Scientist: Which surface of the target does this nanobody cover? The target is an MmcQ/YjbR family DNA-binding protein from an unclassified Salinibacterium, possibly just one domain of it.

Target sequence: MLAPALETVLDDLPGAQPSYPFGPGTRVYKVGGRIFALCSDRGTSISLKCDPIESEGLRRAFPGITPGYHLNKQHWITVALDGNVPEDLVLELTASSYRLVFNALTRAQRAWVLANPHD

Starting nanobody: QVQLQESGGGLVQPGGSLRLSCAASGRTSGIKRMSWFRQAPGKEREFVATAPGSIPLTFYADSVQGRFTVSRDNAKNTVYLQMNSLKPEDTAVYYCAILIRLGENENYVYWGQGTQVTVSS

In silico complex, binder last:
């Protein structure tokens, strides 16, 4: 189960939509067609895009943060959602992942995502 | 229903600054994002800036990036737009827009009446 605060952040991000492209066990969030978060459906972990230098520091500081096992390990981390990684850090990392993916979109894609006031 | 009260528009010289405010009242639970749009005469309404409620991220149109800052006071359900280094091209009616989740897969956008910003040399 995802914590309510985390679900709220994911729901509030412009153009973010959940889907299950790999079946019901993994919830995938995309913006502009690109993945920024993968959650286990039971809410036990979340995989996020992360700067490689920041990722290295986070993994040393928190045993609950490991290299992304589904994605490029240099640019993705997996965060255990068992309470050992502080919730405010989980939310910050989620927001940072969204920003990284959003900023990598083309100018036209970013404009399209932001122009729709509905989602 | 949601009521939006915008303020802070006016006439300013190029290079000047203005600060817009938009306060939301009424049924304000479930606000997902608070946003600013603008419309110049003869042009389509365009996105300016947005602030999601649950995280301290902000997003801007390319044309205002670096000059405008959007912020929220969630306790007051109020969004602000600090506009610096204003240009004649920024002349427009500025609209507050509030995206509210009312139920599962039910979102609504409420629009303010607009406030005029005029930048003239």
């Amino acid at each position: 189960m995802l914590a309510p605060a985390l679900e709220t952040v994911l729901d509030d991000l412009p153009g973010a939509q959940p889907s299950y492209p790999f079946g019901p066990g993994t919830r995938v969030y995309k913006v502009g067609g690109r993945i920024f978060a993968l959650c286990s459906d039971r809410g036990t972990s979340i995989s996020l895009k992360c700067d490689p230098i920041e990722s290295e520091g986070l993994r040393r500081a928190f045993p609950g943060i490991t290299p992304g096992y589904h994605l490029n390990k240099q640019h993705w981390i997996t965060v255990a959602l068992d309470g050992n990684v502080p919730e405010d850090l989980v939310l910050e990392l989620t927001a940072s992942s969204y920003r990284l993916v959003f900023n990598a979109l083309t100018r036209a894609q970013r404009a399209w995502v932001l122009a729709n006031p509905h989602d | 229903q949601v009521q939006l009260q915008e303020s802070g528009g006016g006439l300013v010289q190029p290079g000047g600054s203005l600060r817009l405010s938009c306060a939301a009242s009424g049924r304000t639970s479930g606000i997902k994002r608070m946003s600013w749009f603008r419309q110049a005469p003869g042009k389509e309404r365009e996105f300016v800036a947005t602030a999601p409620g649950s995280i301290p991220l902000t997003f801007y149109a390319d044309s205002v990036q670096g000059r405008f800052t959007v912020s929220r006071d969630n306790a007051k359900n109020t969004v602000y737009l600090q506009m610096n280094s204003l240009k004649p091209e920024d002349t427009a009616v500025y609209y507050c827009a509030i995206l509210i989740r009312l139920g599962e897969n039910e979102n609504y956008v409420y629009w303010g009446q607009g406030t005029q910003v005029t930048v003239s040399s």

Colleague: It covers an acidic stretch of the first helix and the loop after it, a later helical face mixing hydrophobic residues with arginines, and the C-terminal tail. All structures and outcomes here are computed, with no experimental check. Numbering runs sequentially along each chain and follows no antibody scheme.

Scientist: Each mutant changes one binder residue in the baseline, the best design so far. In CDR1, K32 forms salt bridges with the target's D11 and D119. Tell me what K32→R does to predicted affinity.

Colleague: Lowers it. Arginine pairs with the target's D12 and gives up both original partners, while the binder's S54 loses the target's T8 and V9. New polar contacts elsewhere don't compensate. Lysine's shape seems to matter along with its charge.

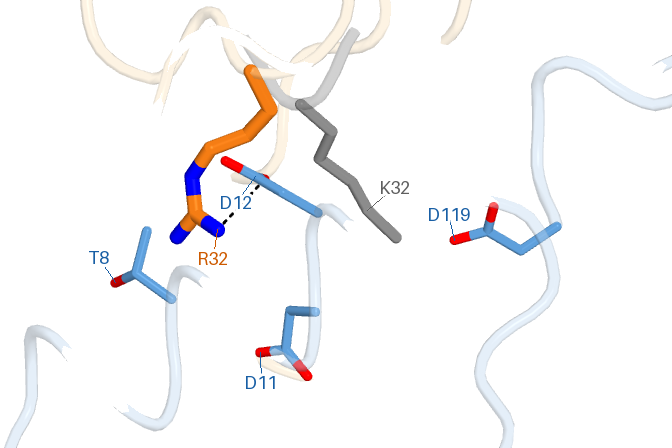
The binder's K32→R is shown near target T8, D11, D12 and D119, with the old side chain gray, the new one orange and target residues blue. Here and below, any dashes link polar atoms that lie close in one sampled model; some don't hold up in repeat predictions, and the text doesn't count them.

Scientist: L99 in CDR3 only grazes the target's tail at P117, H118 and D119. What's the predicted effect of L99→D on binding?

Colleague: Negative, strongly. The mutant has no reliable modelled placement, so I can't describe its contacts. A negative charge near the target's D119 may be repelled.

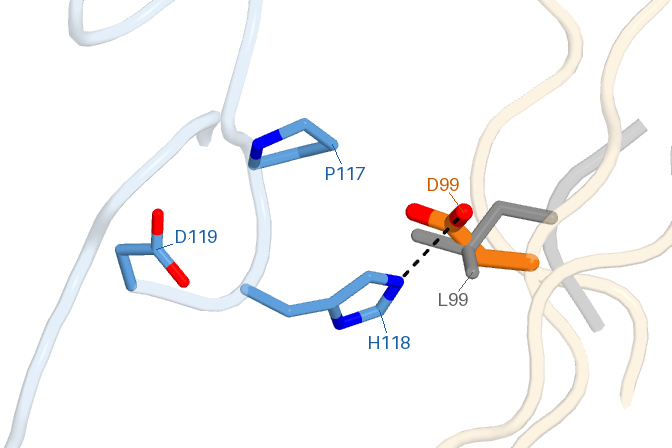
The binder's L99→D is shown with target P117, H118 and D119.

Scientist: With L99→Q at that same lightly touching position, is binding predicted to be tighter or looser than the baseline's?

Colleague: Looser. Glutamine hydrogen-bonds to the backbone of the target's P117 and H118, but the binder's K32 loses its salt bridge to D119. The new bonds apparently aren't worth disturbing that network.

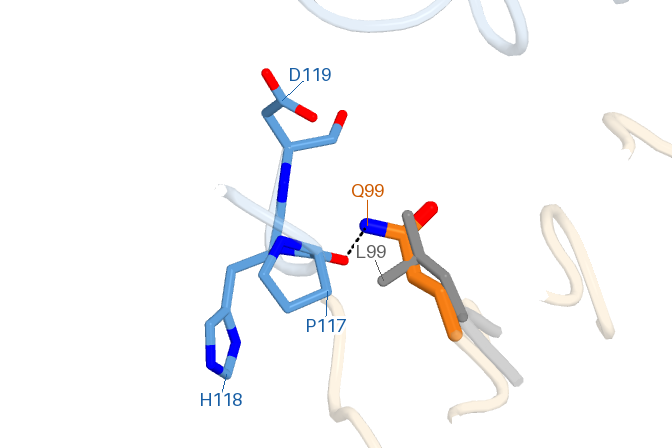
The binder's L99→Q is shown beside target P117, H118 and D119.

Scientist: F59 in CDR2 nestles among the target's P14, Y98, R99, F102 and L114. Does F59→D weaken or strengthen predicted binding?

Colleague: It weakens it greatly, and no trustworthy pose emerges. Despite the nearby arginine, this patch is mostly hydrophobic, and a small charged group probably can't replace the ring that covers it.

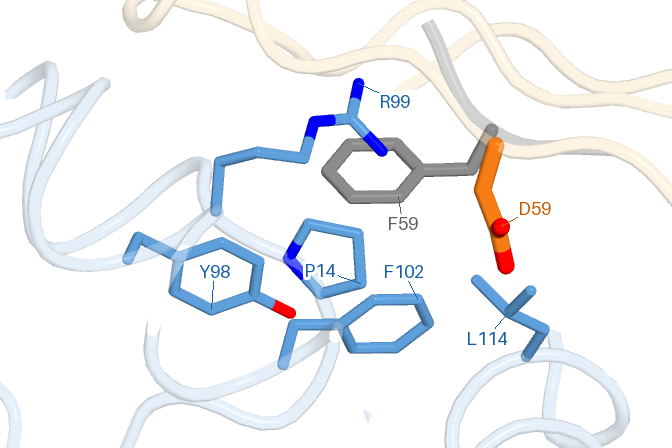
The binder's F59→D is laid onto the earlier design's pose, among target P14, Y98, R99, F102 and L114.

Scientist: I55, also in CDR2, rests against the target's V9, L13 and A95. How does predicted binding shift, if at all, with I55→V?

Colleague: It shifts upward, and this mutant becomes the baseline. Valine keeps V9 and A95 but lets go of L13, and the binder's S54 leaves the target's T8. Fewer contacts don't explain a gain, though the shorter hydrophobic side chain may sit more comfortably.

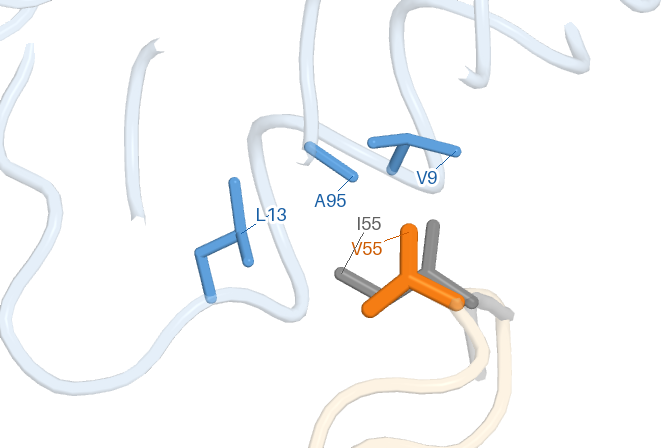
The binder's I55→V is shown with target V9, L13 and A95.

Scientist: In this baseline, the binder's L99 leans on the target's H118. Would L99→D be expected to hurt its grip here?

Colleague: Yes, severely. Aspartate still touches H118, but the binder's K32 and R33 both lose their salt bridges to the target's D119, and its T58 loses a backbone hydrogen bond to the target's R99. The added negative charge plausibly upsets the pairing around the tail.

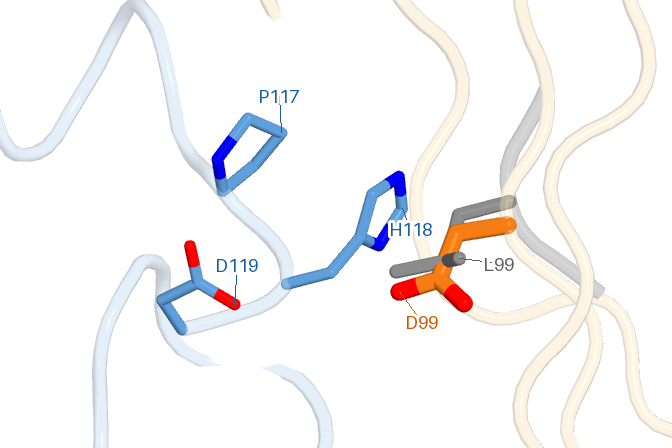
The binder's L99→D, made in the design carrying V55, is shown with target P117, H118 and D119.

Scientist: T50 in CDR2 just brushes the target's P14 and L114. What does T50→S do to predicted affinity?

Colleague: Lowers it sharply. Serine makes no lasting target contact, and the binder's R33 trades its hydrogen bond to the backbone of the target's D12 for one to P117. Threonine's methyl may help hold neighboring side chains in place.

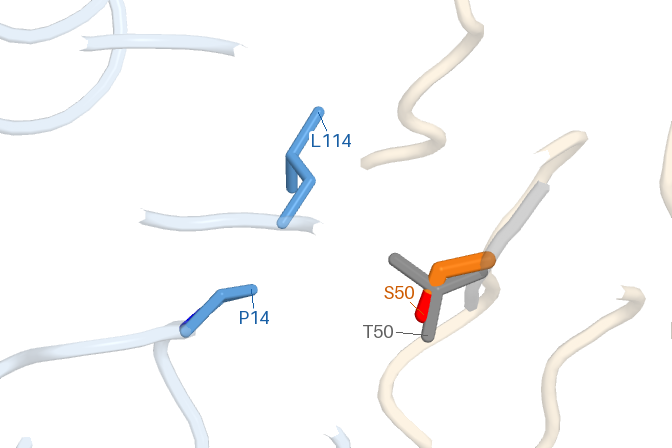
The binder's T50→S is shown near target P14 and L114.

Scientist: R33 in CDR1 hydrogen-bonds to the target's D12 backbone, lies against P14 and forms a salt bridge with D119. What's the predicted effect of R33→K?

Colleague: Very negative. Lysine loses those interactions and only skims the target's N116, P117 and H118. The binder's K32 and P52 also lose packing against D11 and D12, respectively. Arginine's broad, multi-donor end seems necessary to span the target's first helix and tail.

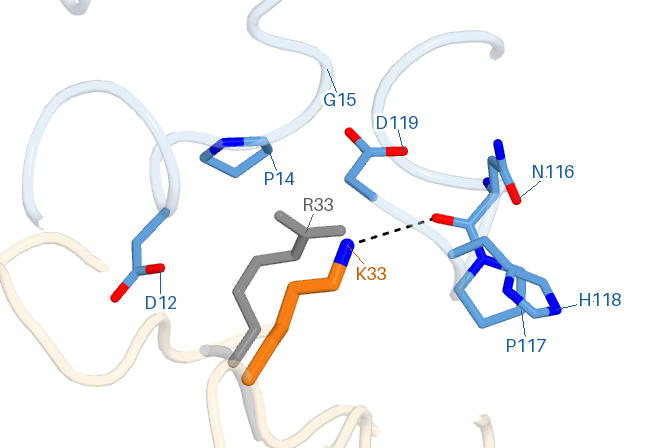
The binder's R33→K is shown with target residues including D12, P14, P117, H118 and D119.

Scientist: N107 in CDR3 makes only glancing contact with the target's H118 and D119. Is N107→Y predicted to bind more tightly or more loosely than the baseline?

Colleague: Much more loosely. Tyrosine also reaches the target's D11, but all its contacts stay faint. Meanwhile the target's D12 loses its contact with the binder's K32 and its salt bridge with the binder's R101. The ring may displace those charged neighbors.

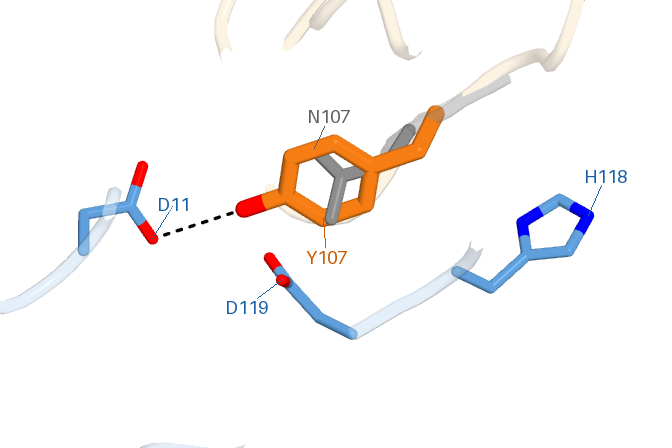
The binder's N107→Y is shown near target D11, H118 and D119.

Scientist: Back to F59, amid the target's P14, Y98, R99, F102 and L114. Does F59→L strengthen or weaken binding in the predictions?

Colleague: It weakens it considerably. Leucine keeps all those partners except R99. The binder's L57 shifts from the target's A95 toward Y98 and R99, and its P52 loses P14. Hydrophobicity alone seems insufficient without the flat ring.

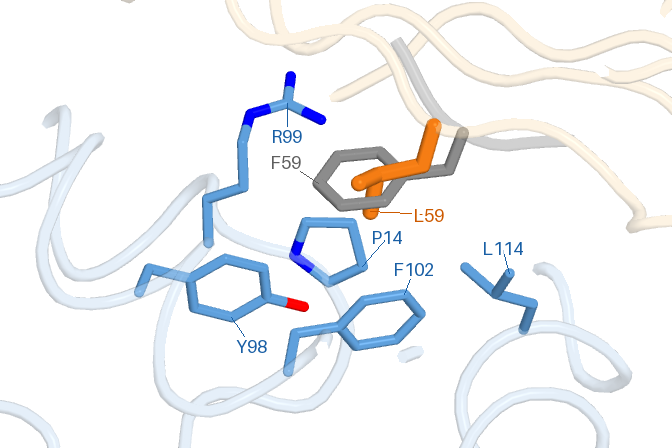
The binder's F59→L is shown among target P14, Y98, R99, F102 and L114.

Scientist: S54 in CDR2 touches the target's V9 and hydrogen-bonds to D12. Which way, if any, does S54→V move predicted binding?

Colleague: Far downward, with no dependable pose to inspect. Valine has no hydroxyl to offer D12, and its branched shape may crowd the helix.

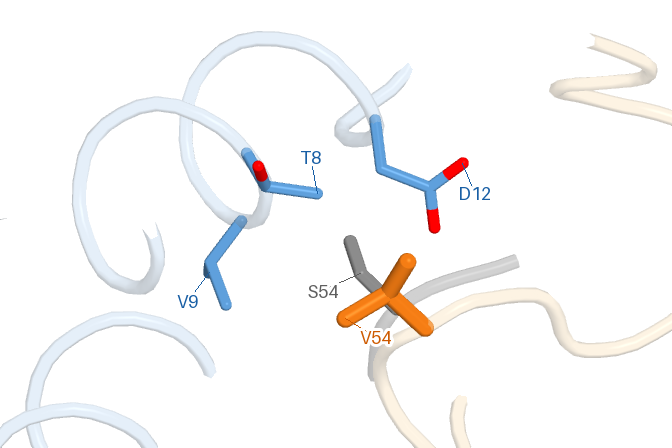
The binder's S54→V is shown with target T8, V9 and D12.

Scientist: P52 in CDR2 sits against the target's D12 and P14. Would P52→V hurt the predicted grip?

Colleague: No, it would improve it, so V52 joins V55 in the baseline. Valine touches the same target residues, which leaves the gain unexplained by contacts. It may fill the space better, or let the loop relax once proline's constraint is gone.

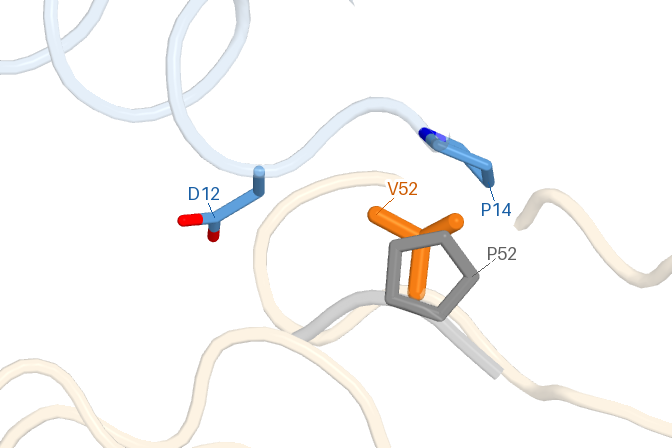
The binder's P52→V is shown against target D12 and P14.

Scientist: The binder's F59 still contacts the target's P14, Y98, R99, F102 and L114. Tell me what F59→Y does to predicted affinity.

Colleague: Lowers it. Tyrosine holds Y98, F102 and L114 but loses P14 and R99, and the binder's T58 loses its backbone hydrogen bond to the target's R99. Keeping a ring appears to limit the damage, though the hydroxyl probably pushes it out of position.

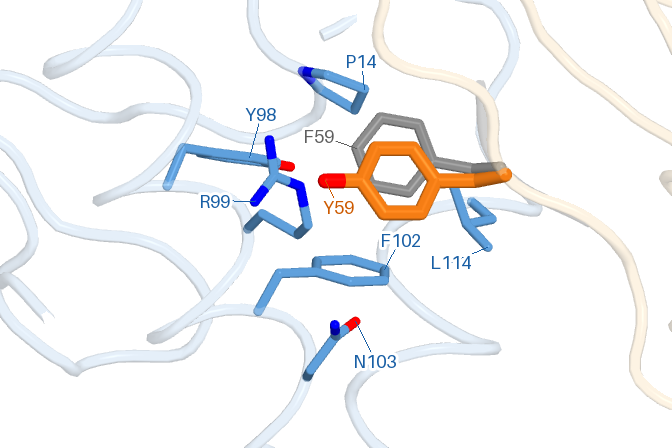
The binder's F59→Y is shown with target residues including P14, Y98, R99, F102 and L114.

Scientist: The binder's K32 now touches the target's D11 and D12, hydrogen-bonds to the D11 backbone and forms salt bridges with D11 and D119. What's the predicted effect of K32→W?

Colleague: Negative, and by a lot. Tryptophan lies against the target's T8, D11 and D12 but forms no salt bridges, and the binder's R101 loses its own with D12. Extra contacts elsewhere seem a poor trade for charge pairing on this acidic surface.

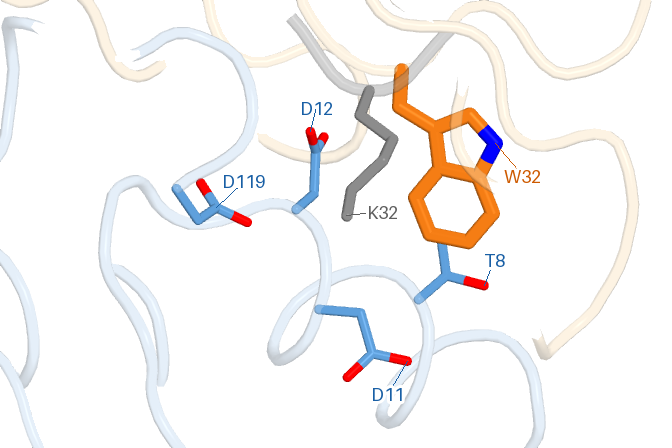
The binder's K32→W is shown near target T8, D11, D12 and D119.

Scientist: G53 in CDR2 hardly reaches the target's D12. Is G53→Y expected to bind more tightly or more loosely than the baseline?

Colleague: Neither; it binds about as well in the prediction, and the baseline keeps glycine. Tyrosine likewise only grazes D12, so its ring probably points away from the interface.

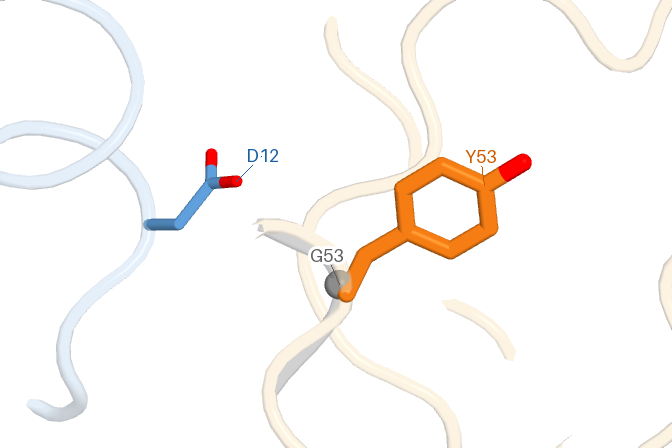
The binder's G53→Y is shown beside target D12.

Scientist: Next door, the binder's S54 has its contact with the target's V9 and its hydrogen bond to D12. Does S54→H weaken or strengthen predicted binding?

Colleague: Weakens it. Histidine loses both and settles against the target's T8. Although it can form hydrogen bonds, it is probably too large to make serine's short one.

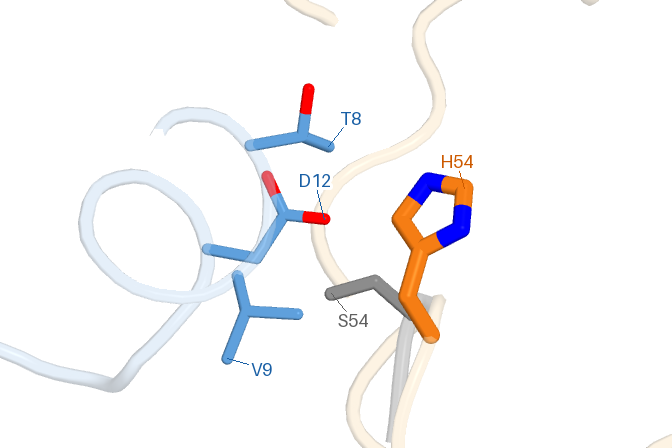
The binder's S54→H is shown with target T8, V9 and D12.

Scientist: Take the binder's K32 again, touching the target's D12 and paired with D11 and D119. How does predicted binding respond to K32→Y?

Colleague: It shifts steeply downward. Tyrosine touches only D12. The binder's R101 swaps its salt bridge with the target's D11 for a hydrogen bond to that residue's backbone, and the binder's F37 loses the target's P117. As with tryptophan, the missing charge is the likely cost.

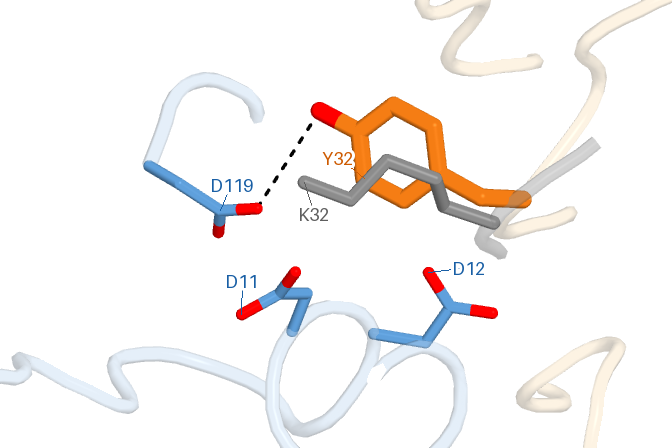
The binder's K32→Y is shown near target D11, D12 and D119.

Scientist: L57 in CDR2 lies against the target's A95 and R99. Would L57→Y be expected to hurt the binder's hold?

Colleague: Yes, it would weaken it. Tyrosine keeps both contacts and even adds a hydrogen bond to the backbone of the target's S96, so the contacts don't account for the loss. The larger ring may fit with some strain.

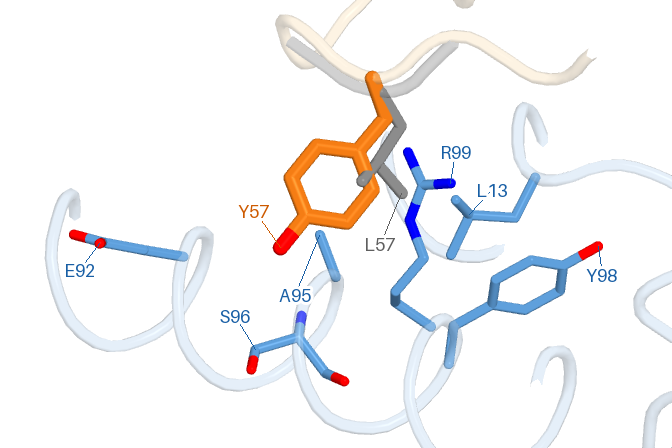
The binder's L57→Y is shown with target residues including A95, S96 and R99.

Scientist: At the binder's S54, which touches the target's V9 and bonds to D12, what does S54→Y do to predicted affinity?

Colleague: Lowers it greatly. Tyrosine stretches along the target's A5, T8 and V9, but the hydrogen bond to D12 is gone. Together with valine and histidine, this suggests that a small, well-placed hydroxyl matters more here than added surface.

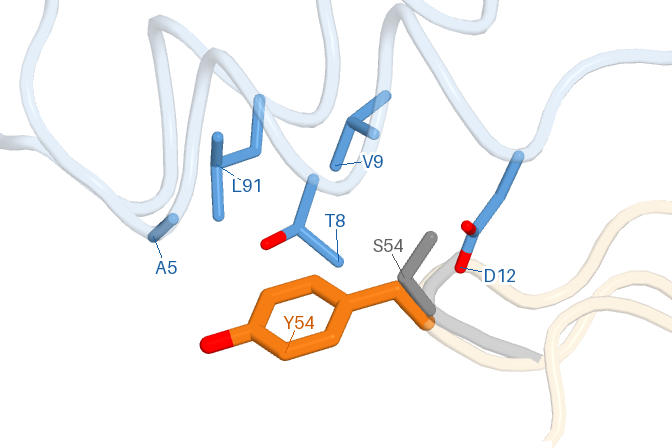
The binder's S54→Y is shown with target A5, T8, V9, D12 and L91.

Scientist: Which design comes out best overall?

Colleague: The one carrying P52→V/I55→V. It is predicted to bind far better than the starting nanobody, and its modelled interface is a confident one.

Final sequence: QVQLQESGGGLVQPGGSLRLSCAASGRTSGIKRMSWFRQAPGKEREFVATAVGSVPLTFYADSVQGRFTVSRDNAKNTVYLQMNSLKPEDTAVYYCAILIRLGENENYVYWGQGTQVTVSS

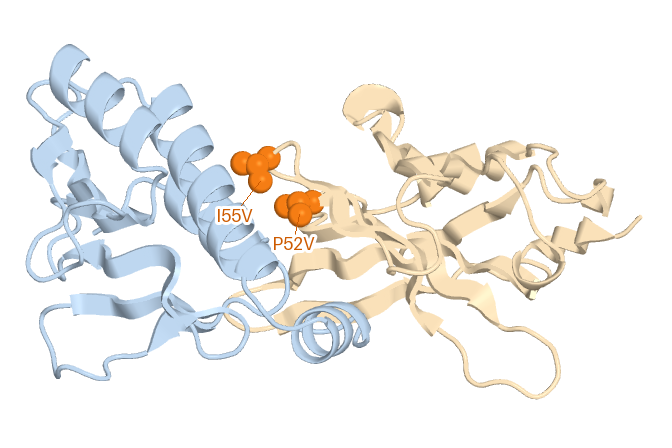
The whole final complex is shown with the target pale blue, the binder pale orange and the side chains that differ from the start as orange spheres.

Scientist: So what does this target want from a binder?

Colleague: The predictions favor positive charges of particular shapes facing the target's D11, D12 and D119: lysine at binder position 32 and arginine at 33, supported by R101. They favor phenylalanine at 59 for the patch formed by the target's P14, Y98, R99, F102 and L114, and serine at 54 to hydrogen-bond with D12.

Around these, modest hydrophobic side chains do best: valine at binder positions 52 and 55, and leucine at 57. The binder's F37, V109 and W111 cover the target's tail, its F47 meets L114, and its D62 pairs with R107, though no mutant tests those positions.

The predictions argue against aspartate or glutamine at binder position 99, aromatics at 32, tyrosine at 57 or 107, and anything tried in place of S54 or F59. Position 53 tolerates tyrosine without benefit. Light contact doesn't make a residue free to change, as the binder's T50, L99 and N107 show, and an added hydrogen bond needn't improve predicted binding.